Client: How does a nanobody grip a surface where acidic and basic side chains crowd around a few greasy ones? That is the problem at this site on the protein component of ribonuclease P from Eubacteriales.

The target: MKRFPSVKKSADYQRAYQRGKSRANACLAVYVFPNGMEGNRLGISCSKKIGNSVVRHSLARKLREIFRRNKNLKQGLDIIVVVRKASASADYRKIERAYLELCSRHHILEEEETDGAMAEF

The starting nanobody: QVQLVESGGGLVQPGGRLRLSCAASGFTSDIFVMQWYRQSPGTERELVAAIYLSEGVTDYGDSVKGRFTISRDNAKTTVYLEMNSLKPEDTATYYCSARAGRRRYWGRGTQVTVSS

The predicted pose of the binder on its target:
């Protein structure tokens, strides 16, 4: 069973914050830094000011699923997602949209499959 | 069913102005970015402009900065490209694109021709 690719070390979070590129919207701030590995890793930062432990766990679970489902990214990156206040009242769709917008603004989204013409069957 | 329908293309003289529209319909996932691309025969498609629909952040290709403006309606289902100070080099087929969920969608394109 493959382990979820997480950024775990505090030093790796600090590296991304200090040396990485960042973009933010109302829901999230996303930092991106090359990690020298083959694949991407996800780090999640969710302050206790966002909510209690149940709320923070729920947000982290949503972000891990969003990361898992959206593999069409440039590889070799540490992606640190800082949860902002607007996410506490946001559903999965809103958080996923916020994440994808920031990935696109970082120029790390790649094409996965279909052109619009594929909708014609 | 998903549709992106462009309109507003045409023939215009150098220095002229055009406004393109792209209407999006039939999407079941939330669109997070709408874009204009263009392509001339024998070239690759190039990004012209992007608008991110949550907060209206915009981005532009270097060759059109200061001349083109992307905007959206209040419903965020139609985007516009205001093209000012048009040059012969802007002659291309202009394609609307939207990204929703994990997929990118394309319109059929509208022709813009800038000629004396």
């Amino acid at each position: 069973m493959k382990r979820f690719p997480s950024v775990k070390k505090s030093a790796d979070y600090q590296r991304a914050y200090q040396r990485g590129k960042s973009r933010a919207n109302a829901c999230l701030a996303v930092y991106v830094f090359p990690n020298g590995m083959e694949g991407n890793r996800l780090g999640i930062s969710c302050s206790k000011k966002i909510g209690n432990s149940v709320v923070r766990h729920s947000l982290a679970r949503k972000l891990r699923e969003i990361f898992r489902r959206n593999k069409n990214l440039k590889q070799g990156l540490d992606i640190i997602v800082v949860v902002r206040k607007a996410s506490a009242s946001a559903d999965y769709r809103k958080i996923e949209r916020a994440y994808l917008e920031l990935c696109s603004r970082h120029h790390i989204l790649e094409e996965e499959e279909t052109d619009g013409a594929m909708a014609e069957f | 069913q998903v549709q992106l329908v462009e309109s507003g293309g045409g023939l215009v003289q150098p220095g002229g102005r055009l406004r393109l529209s792209c209407a999006a319909s039939g999407f079941t996932s939330d669109i997070f970015v709408m874009q204009w691309y263009r392509q001339s025969p024998g070239t690759e498609r190039e990004l012209v402009a992007a608008i991110y629909l949550s907060e209206g952040v915009t981005d532009y290709g270097d060759s059109v900065k200061g001349r083109f403006t992307i905007s959206r309606d209040n419903a965020k289902t139609t985007v516009y490209l205001e093209m000012n100070s048009l040059k012969p080099e802007d002659t291309a087929t202009y394609y609307c694109s939207a990204r929703a969920g994990r997929r990118r969608y394309w319109g059929r394109g509208t022709q813009v021709t800038v000629s004396s």

Consultant: It has to pair charges while covering nonpolar surface. The target's R93, E96, R97, L100, E101, S104 and R105 lie along a helix, with L109 and E111 in a loop beyond. Numbering runs sequentially along each chain, with no antibody scheme. All structures and effects here come from computation, not experiment.

Client: Each step replaces binder residues in the reference, the best design so far. Does F32->T with Y52->R improve on the start?

Consultant: No, predicted binding declines sharply. In CDR1, F32 rests on the target's R97, L100, E101 and L109; in CDR2, Y52 lies against E101, S104 and R105. The variant has no reliable pose. Losing both rings plausibly removes too much packing.

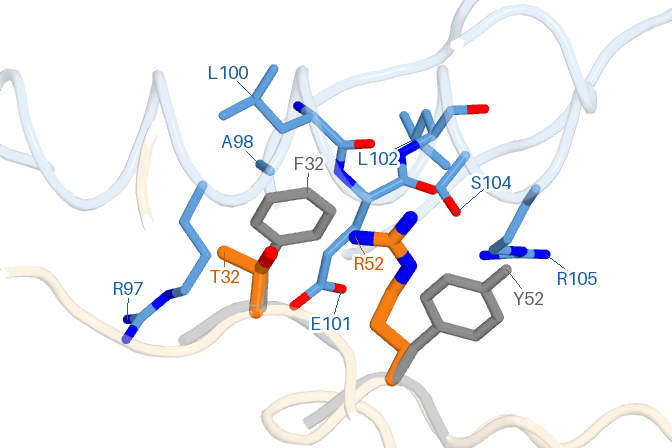
F32->T and Y52->R, overlaid on the earlier pose near target L100, E101 and R105, with old side chains gray, new ones orange and target residues blue. Here and below, any dashes link polar atoms that lie close in one sampled model; the discussion ignores those that don't recur across predictions.

Client: Is weaker binding expected from L53->I with R104->Y?

Consultant: Yes, weaker binding is predicted. Either residue at CDR2 position 53 only grazes the target's E101. In CDR3, tyrosine still packs on E111 and adds a backbone hydrogen bond to T114, but arginine's salt bridge to E111 goes and the pose shifts. The lost charge pair may be the cost.

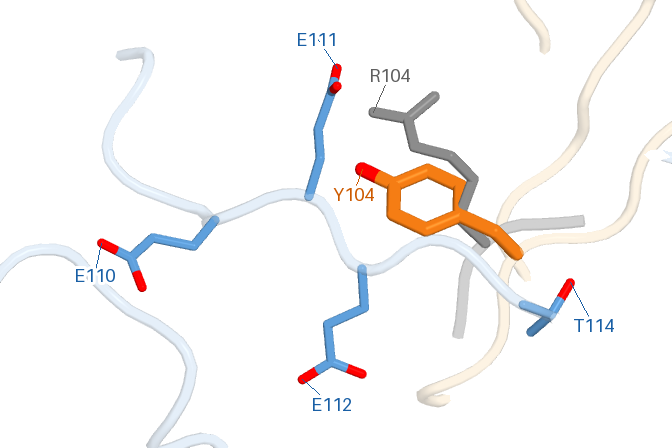
R104->Y beside target E111 and T114.

Client: S54->V with E55->Y: stronger or weaker?

Consultant: Much weaker, as predicted. In CDR2, S54 hydrogen-bonds to the target's E101 through both side chain and backbone, while E55 touches N25 and bonds to the A26 backbone. No dependable pose emerges for the variant, perhaps because this polar patch suits greasier side chains poorly.

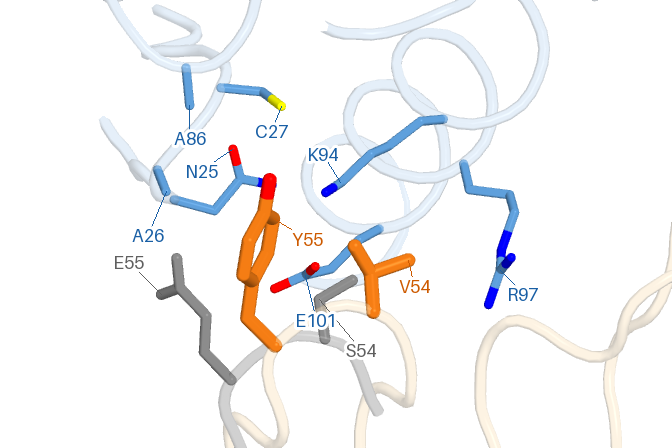
S54->V and E55->Y near target N25, A26 and E101.

Client: What do you expect F32->Y to do to binding?

Consultant: It is predicted to strengthen it, so this becomes the reference. The ring stays on the target's R97, L100 and E101 but leaves L109. The binder's R99 trades a hydrogen bond to the E110 backbone for a salt bridge to E111, and its Y52 loses a hydrogen bond to S104. These exchanges don't clearly explain the gain.

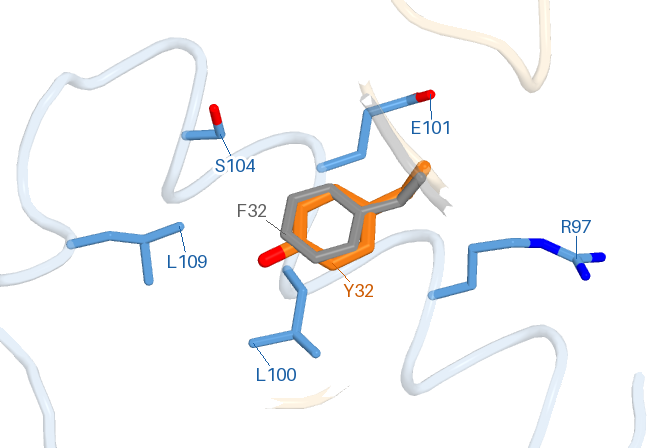
F32->Y against target R97, L100 and E101.

Client: Does R102->Y with R104->K improve on that reference?

Consultant: Yes, predicted binding improves, and both carry forward. In CDR3, R102 bonds to the target's R69 backbone and touches N70. Tyrosine packs across R69, N70, E96 and L100 and hydrogen-bonds to E96, while K104 preserves the E111 salt bridge. The broader packing is a likely reason, though the pair isn't separated.

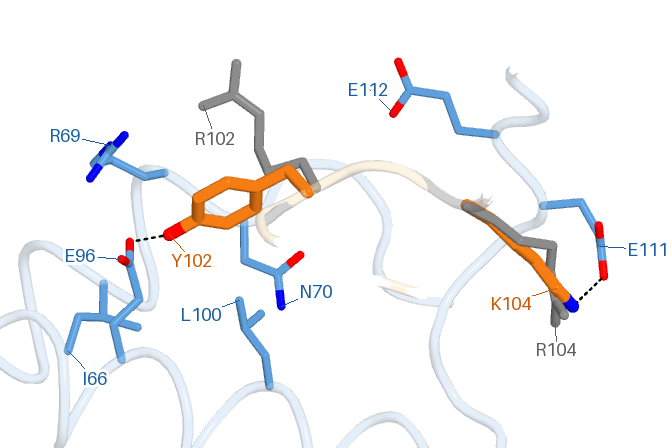
R102->Y and R104->K near target R69, E96, L100 and E111.

Client: Is S29->R with L53->F expected to bind less well?

Consultant: No, better binding is expected, and both join the reference. In CDR1, S29 has no lasting contact, whereas arginine reaches the target's R93 and forms a salt bridge with E96. That may outweigh the nearby positive charges of R69 and R93. Position 53 keeps its backbone hydrogen bond to E101.

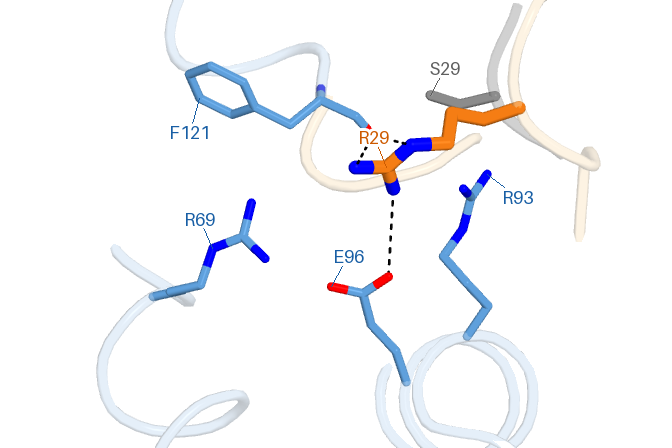
S29->R among target R69, R93 and E96.

Client: Is T28->E with V33->N stronger or weaker?

Consultant: Far weaker in the model. Both sit in CDR1. T28 brushes the target's R93 and E120, and glutamate finds no stable partner. V33 skims S104, and asparagine gains a hydrogen bond there. The contacts don't account for so large a loss.

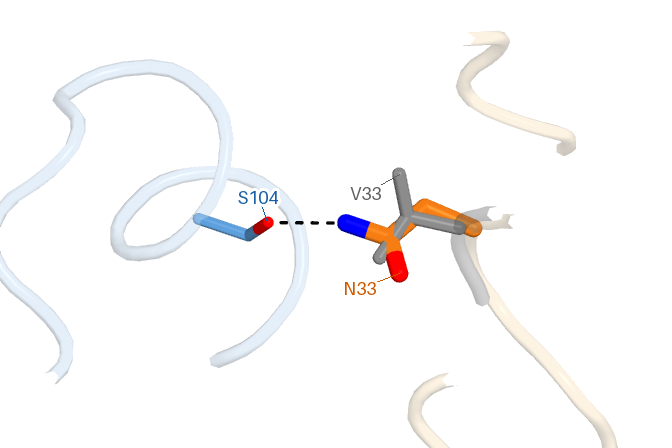
V33->N beside target S104.

Client: What would S54->Y with E55->L do?

Consultant: They are expected to weaken binding greatly. Tyrosine packs on the target's N25, C27, K94 and A98, and both new residues make backbone bonds to E101. But serine's side-chain bond to E101 and glutamate's bond to A26 vanish. Even with a new salt bridge from the binder's D59 to R105, the added bulk seems a poor trade.

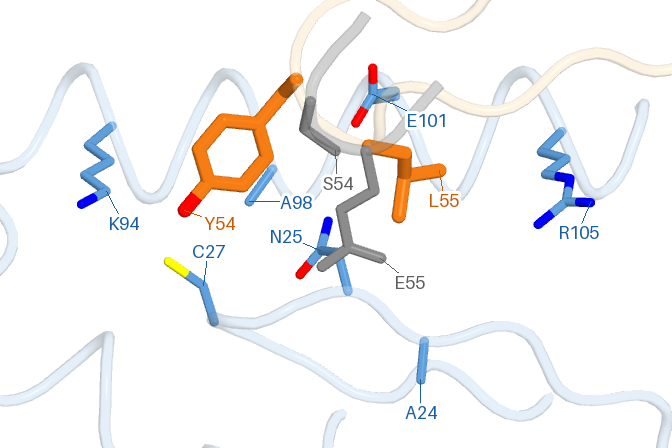
S54->Y and E55->L near target N25, K94 and E101.

Client: Is binding improved by D59->Q with Y102->L?

Consultant: No, it is predicted to fall steeply. CDR2 position 59 stays marginal, near the target's H107. Leucine at 102 retains only N70, giving up R69, L100 and the hydrogen bond to E96, and the pose moves. I suspect the missing ring.

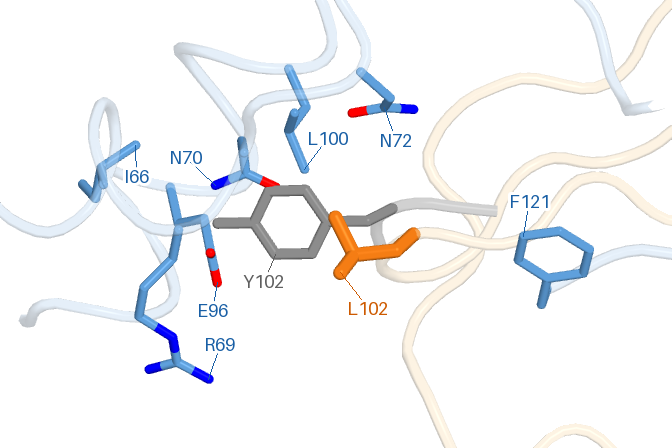
Y102->L near target R69, N70, E96 and L100.

Client: Would you anticipate a loss from R29->K with S54->T?

Consultant: Yes, weaker binding is expected. Lysine hardly reaches the target's R93 and loses the E96 salt bridge, while threonine keeps serine's bonds to E101. Arginine's longer reach may matter, though threonine's extra methyl could also cost something.

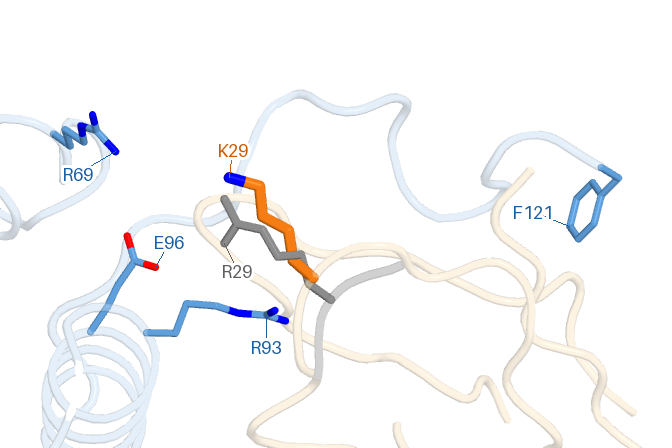
R29->K near target R93 and E96.

Client: Stronger or weaker for D30->T?

Consultant: Neither; predicted binding is about equal, so D30 stays. In CDR1, threonine still packs on the target's R97 but gives up aspartate's salt bridge to it. That charge pair apparently adds little.

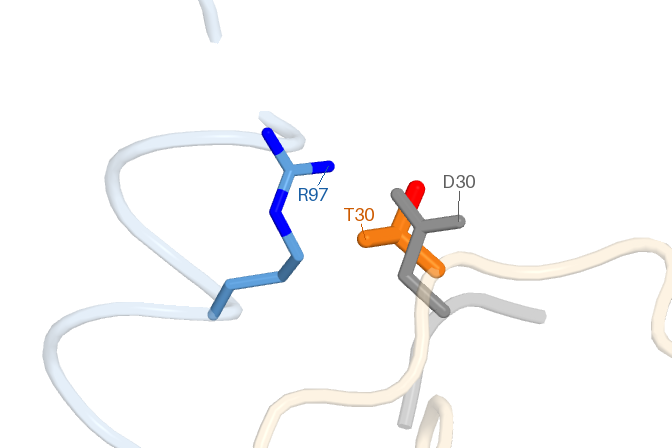
D30->T beside target R97.

Client: What do you expect from E55->D with D59->S?

Consultant: Weaker binding is predicted. The shorter aspartate leaves the target's N25 and A26 for a salt bridge with R105, which the binder's V57 stops packing on. Serine loses D59's faint touch on H107. The new charge pair seems not to repay what it displaces.

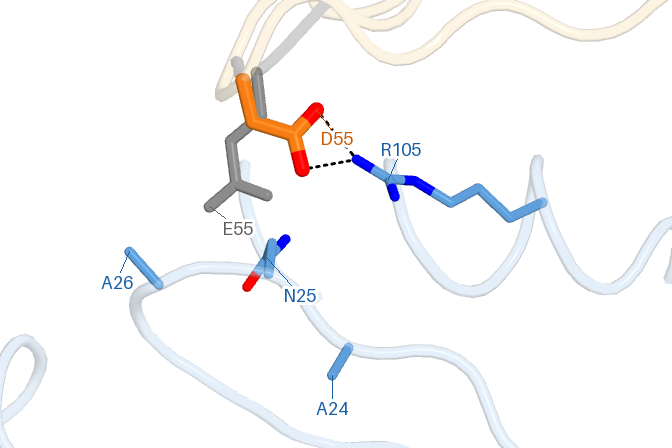
E55->D near target N25, A26 and R105.

Client: Does R99->L with Y105->W improve on the reference?

Consultant: Yes, modelled binding improves, and both are kept. These CDR3 residues change partners as the pose shifts. Position 99 moves from the target's L109 and E110 to F121, and 105 trades a hydrogen bond to E120 for packing on M118. The binder's V33 now packs on E101, and its Y102 bonds to the I66 backbone. Nonpolar contact with the target's C-terminal end plausibly helps.

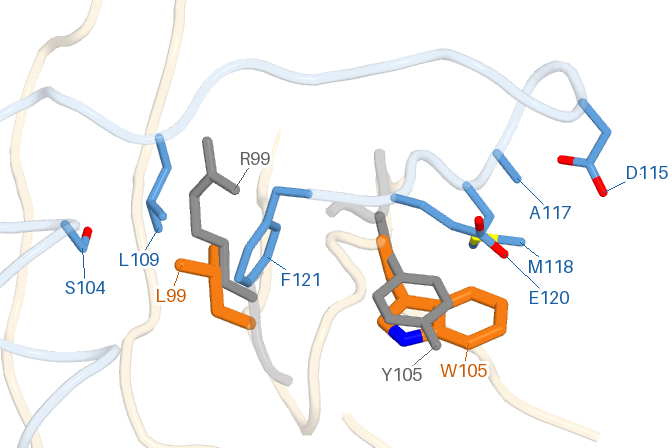
R99->L and Y105->W near target M118 and F121.

Client: Is G101->K with W105->Y expected to bind less well?

Consultant: Yes, much weaker binding is expected. In CDR3, lysine replaces a glycine near the target's L100 and F121, yet only skims R69, N70, E96 and L100. Tyrosine loses tryptophan's hold on M118, and the pose shifts. Either crowding at 101 or the smaller ring could be responsible.

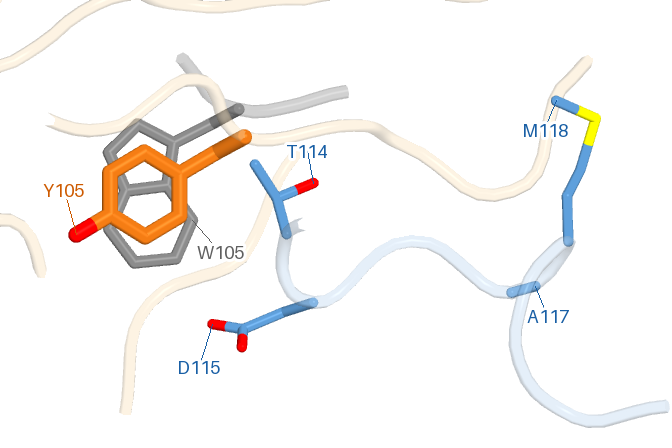
W105->Y near target T114, D115 and M118.

Client: Y102->E alone: stronger or weaker?

Consultant: Far weaker, by prediction. Tyrosine packs on the target's R69, N70, E96 and L100 and hydrogen-bonds to I66, E96 and F121. Glutamate merely brushes R69 and N70, and the binder's R29 also slips off R93. This single replacement shows how much the model depends on Y102, presumably for both ring and hydroxyl.

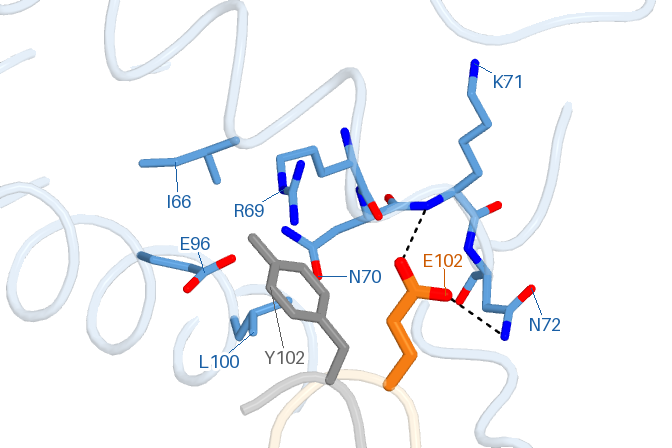
Y102->E near target I66, R69, E96 and L100.

Client: What would Y32->D with Y52->W do to binding?

Consultant: They are predicted to weaken it severely. The two tyrosines cover the target's helix from R97 to R105, and without them no trustworthy pose appears. Aspartate would put negative charge near L100 and E101, and tryptophan may be too large, but either reason is an inference.

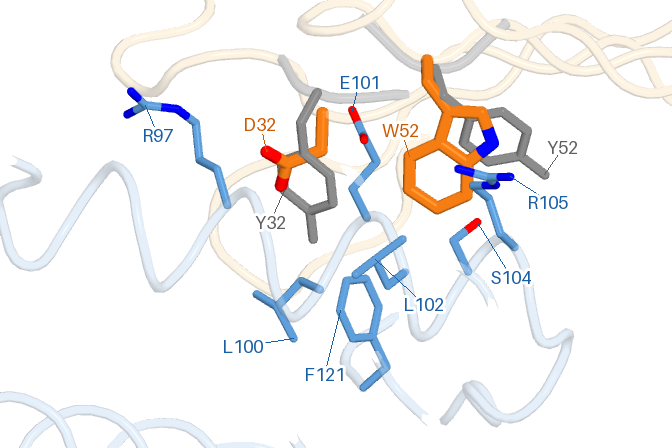
Y32->D and Y52->W, overlaid on the earlier pose near target L100, E101 and R105.

Client: Is R29->S with Y102->R an improvement?

Consultant: No, predicted binding declines. Both restore starting residues. Serine gives up the target's R93 and E96. Arginine packs on R69 and E96 and hydrogen-bonds to N70 and the R69 backbone, but it misses L100 and brings like charge close to R69. Both replacements may contribute.

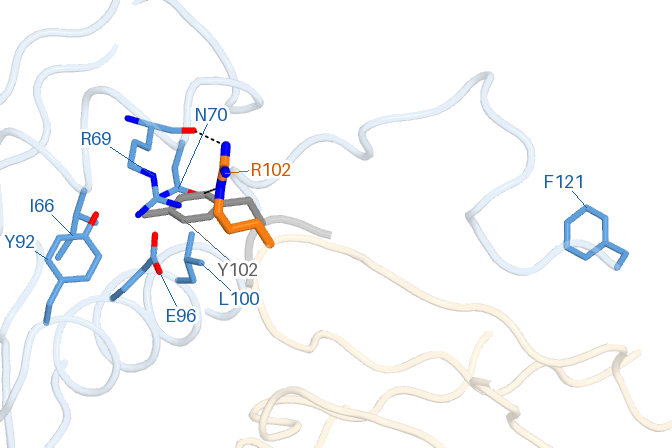
Y102->R near target R69, N70 and E96.

Client: Is weaker binding expected from F53->N?

Consultant: Yes, weaker binding is predicted. The backbone bond to the target's E101 survives, but the binder's neighbouring E55 loses N25 and A26. Phenylalanine may help indirectly, by supporting the shape of CDR2.

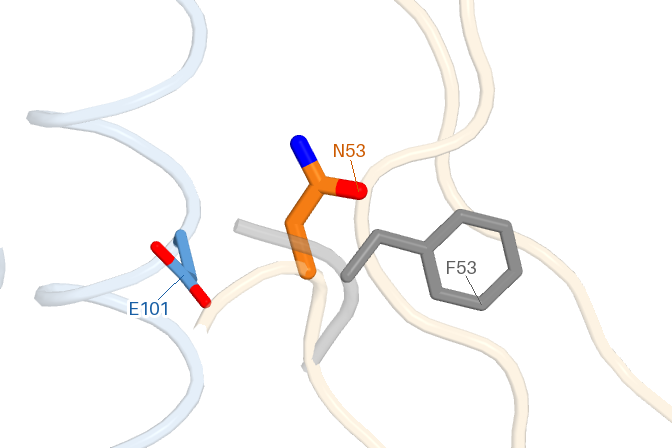
F53->N beside target E101.

Client: Which design is best overall?

Consultant: The one carrying S29->R, F32->Y, L53->F, R99->L, R102->Y, R104->K and Y105->W. It is predicted to bind far better than the start, with a confidently modelled interface.

Its sequence: QVQLVESGGGLVQPGGRLRLSCAASGFTRDIYVMQWYRQSPGTERELVAAIYFSEGVTDYGDSVKGRFTISRDNAKTTVYLEMNSLKPEDTATYYCSALAGYRKWWGRGTQVTVSS

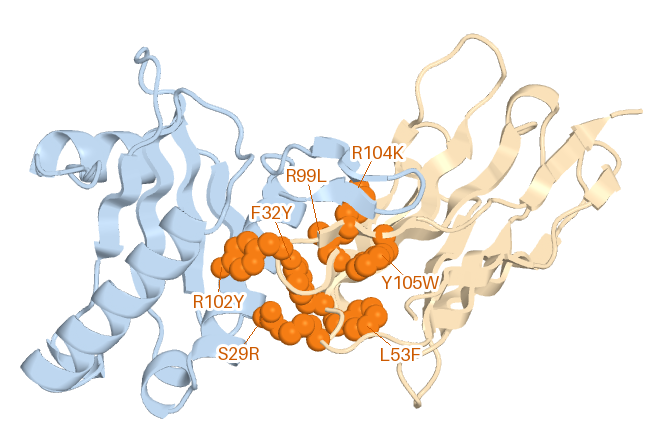
The whole final complex, with the target pale blue, the binder pale orange and side chains that differ from the start as orange spheres.

Client: So what does this target want from a binder?

Consultant: The predictions favor aromatic rings along its helix: the binder's Y102 across R69, N70, E96 and L100, and its Y32 and Y52 from R97 to R105. Single replacements support Y102, Y32 and F53; most other preferences rest on pairs.

Around those rings, they favor arginine at binder position 29 reaching E96, serine at 54 bonding to E101, glutamate at 55 reaching A26, and a positive side chain at 104 for E111. The binder's L99 and W105 supply nonpolar cover for the target's F121 and M118, while position 30 tolerates threonine.

They argue against giving up the rings at 32, 52 and 102, putting bulky or greasy side chains at 54 and 55, or trading established packing for a new salt bridge.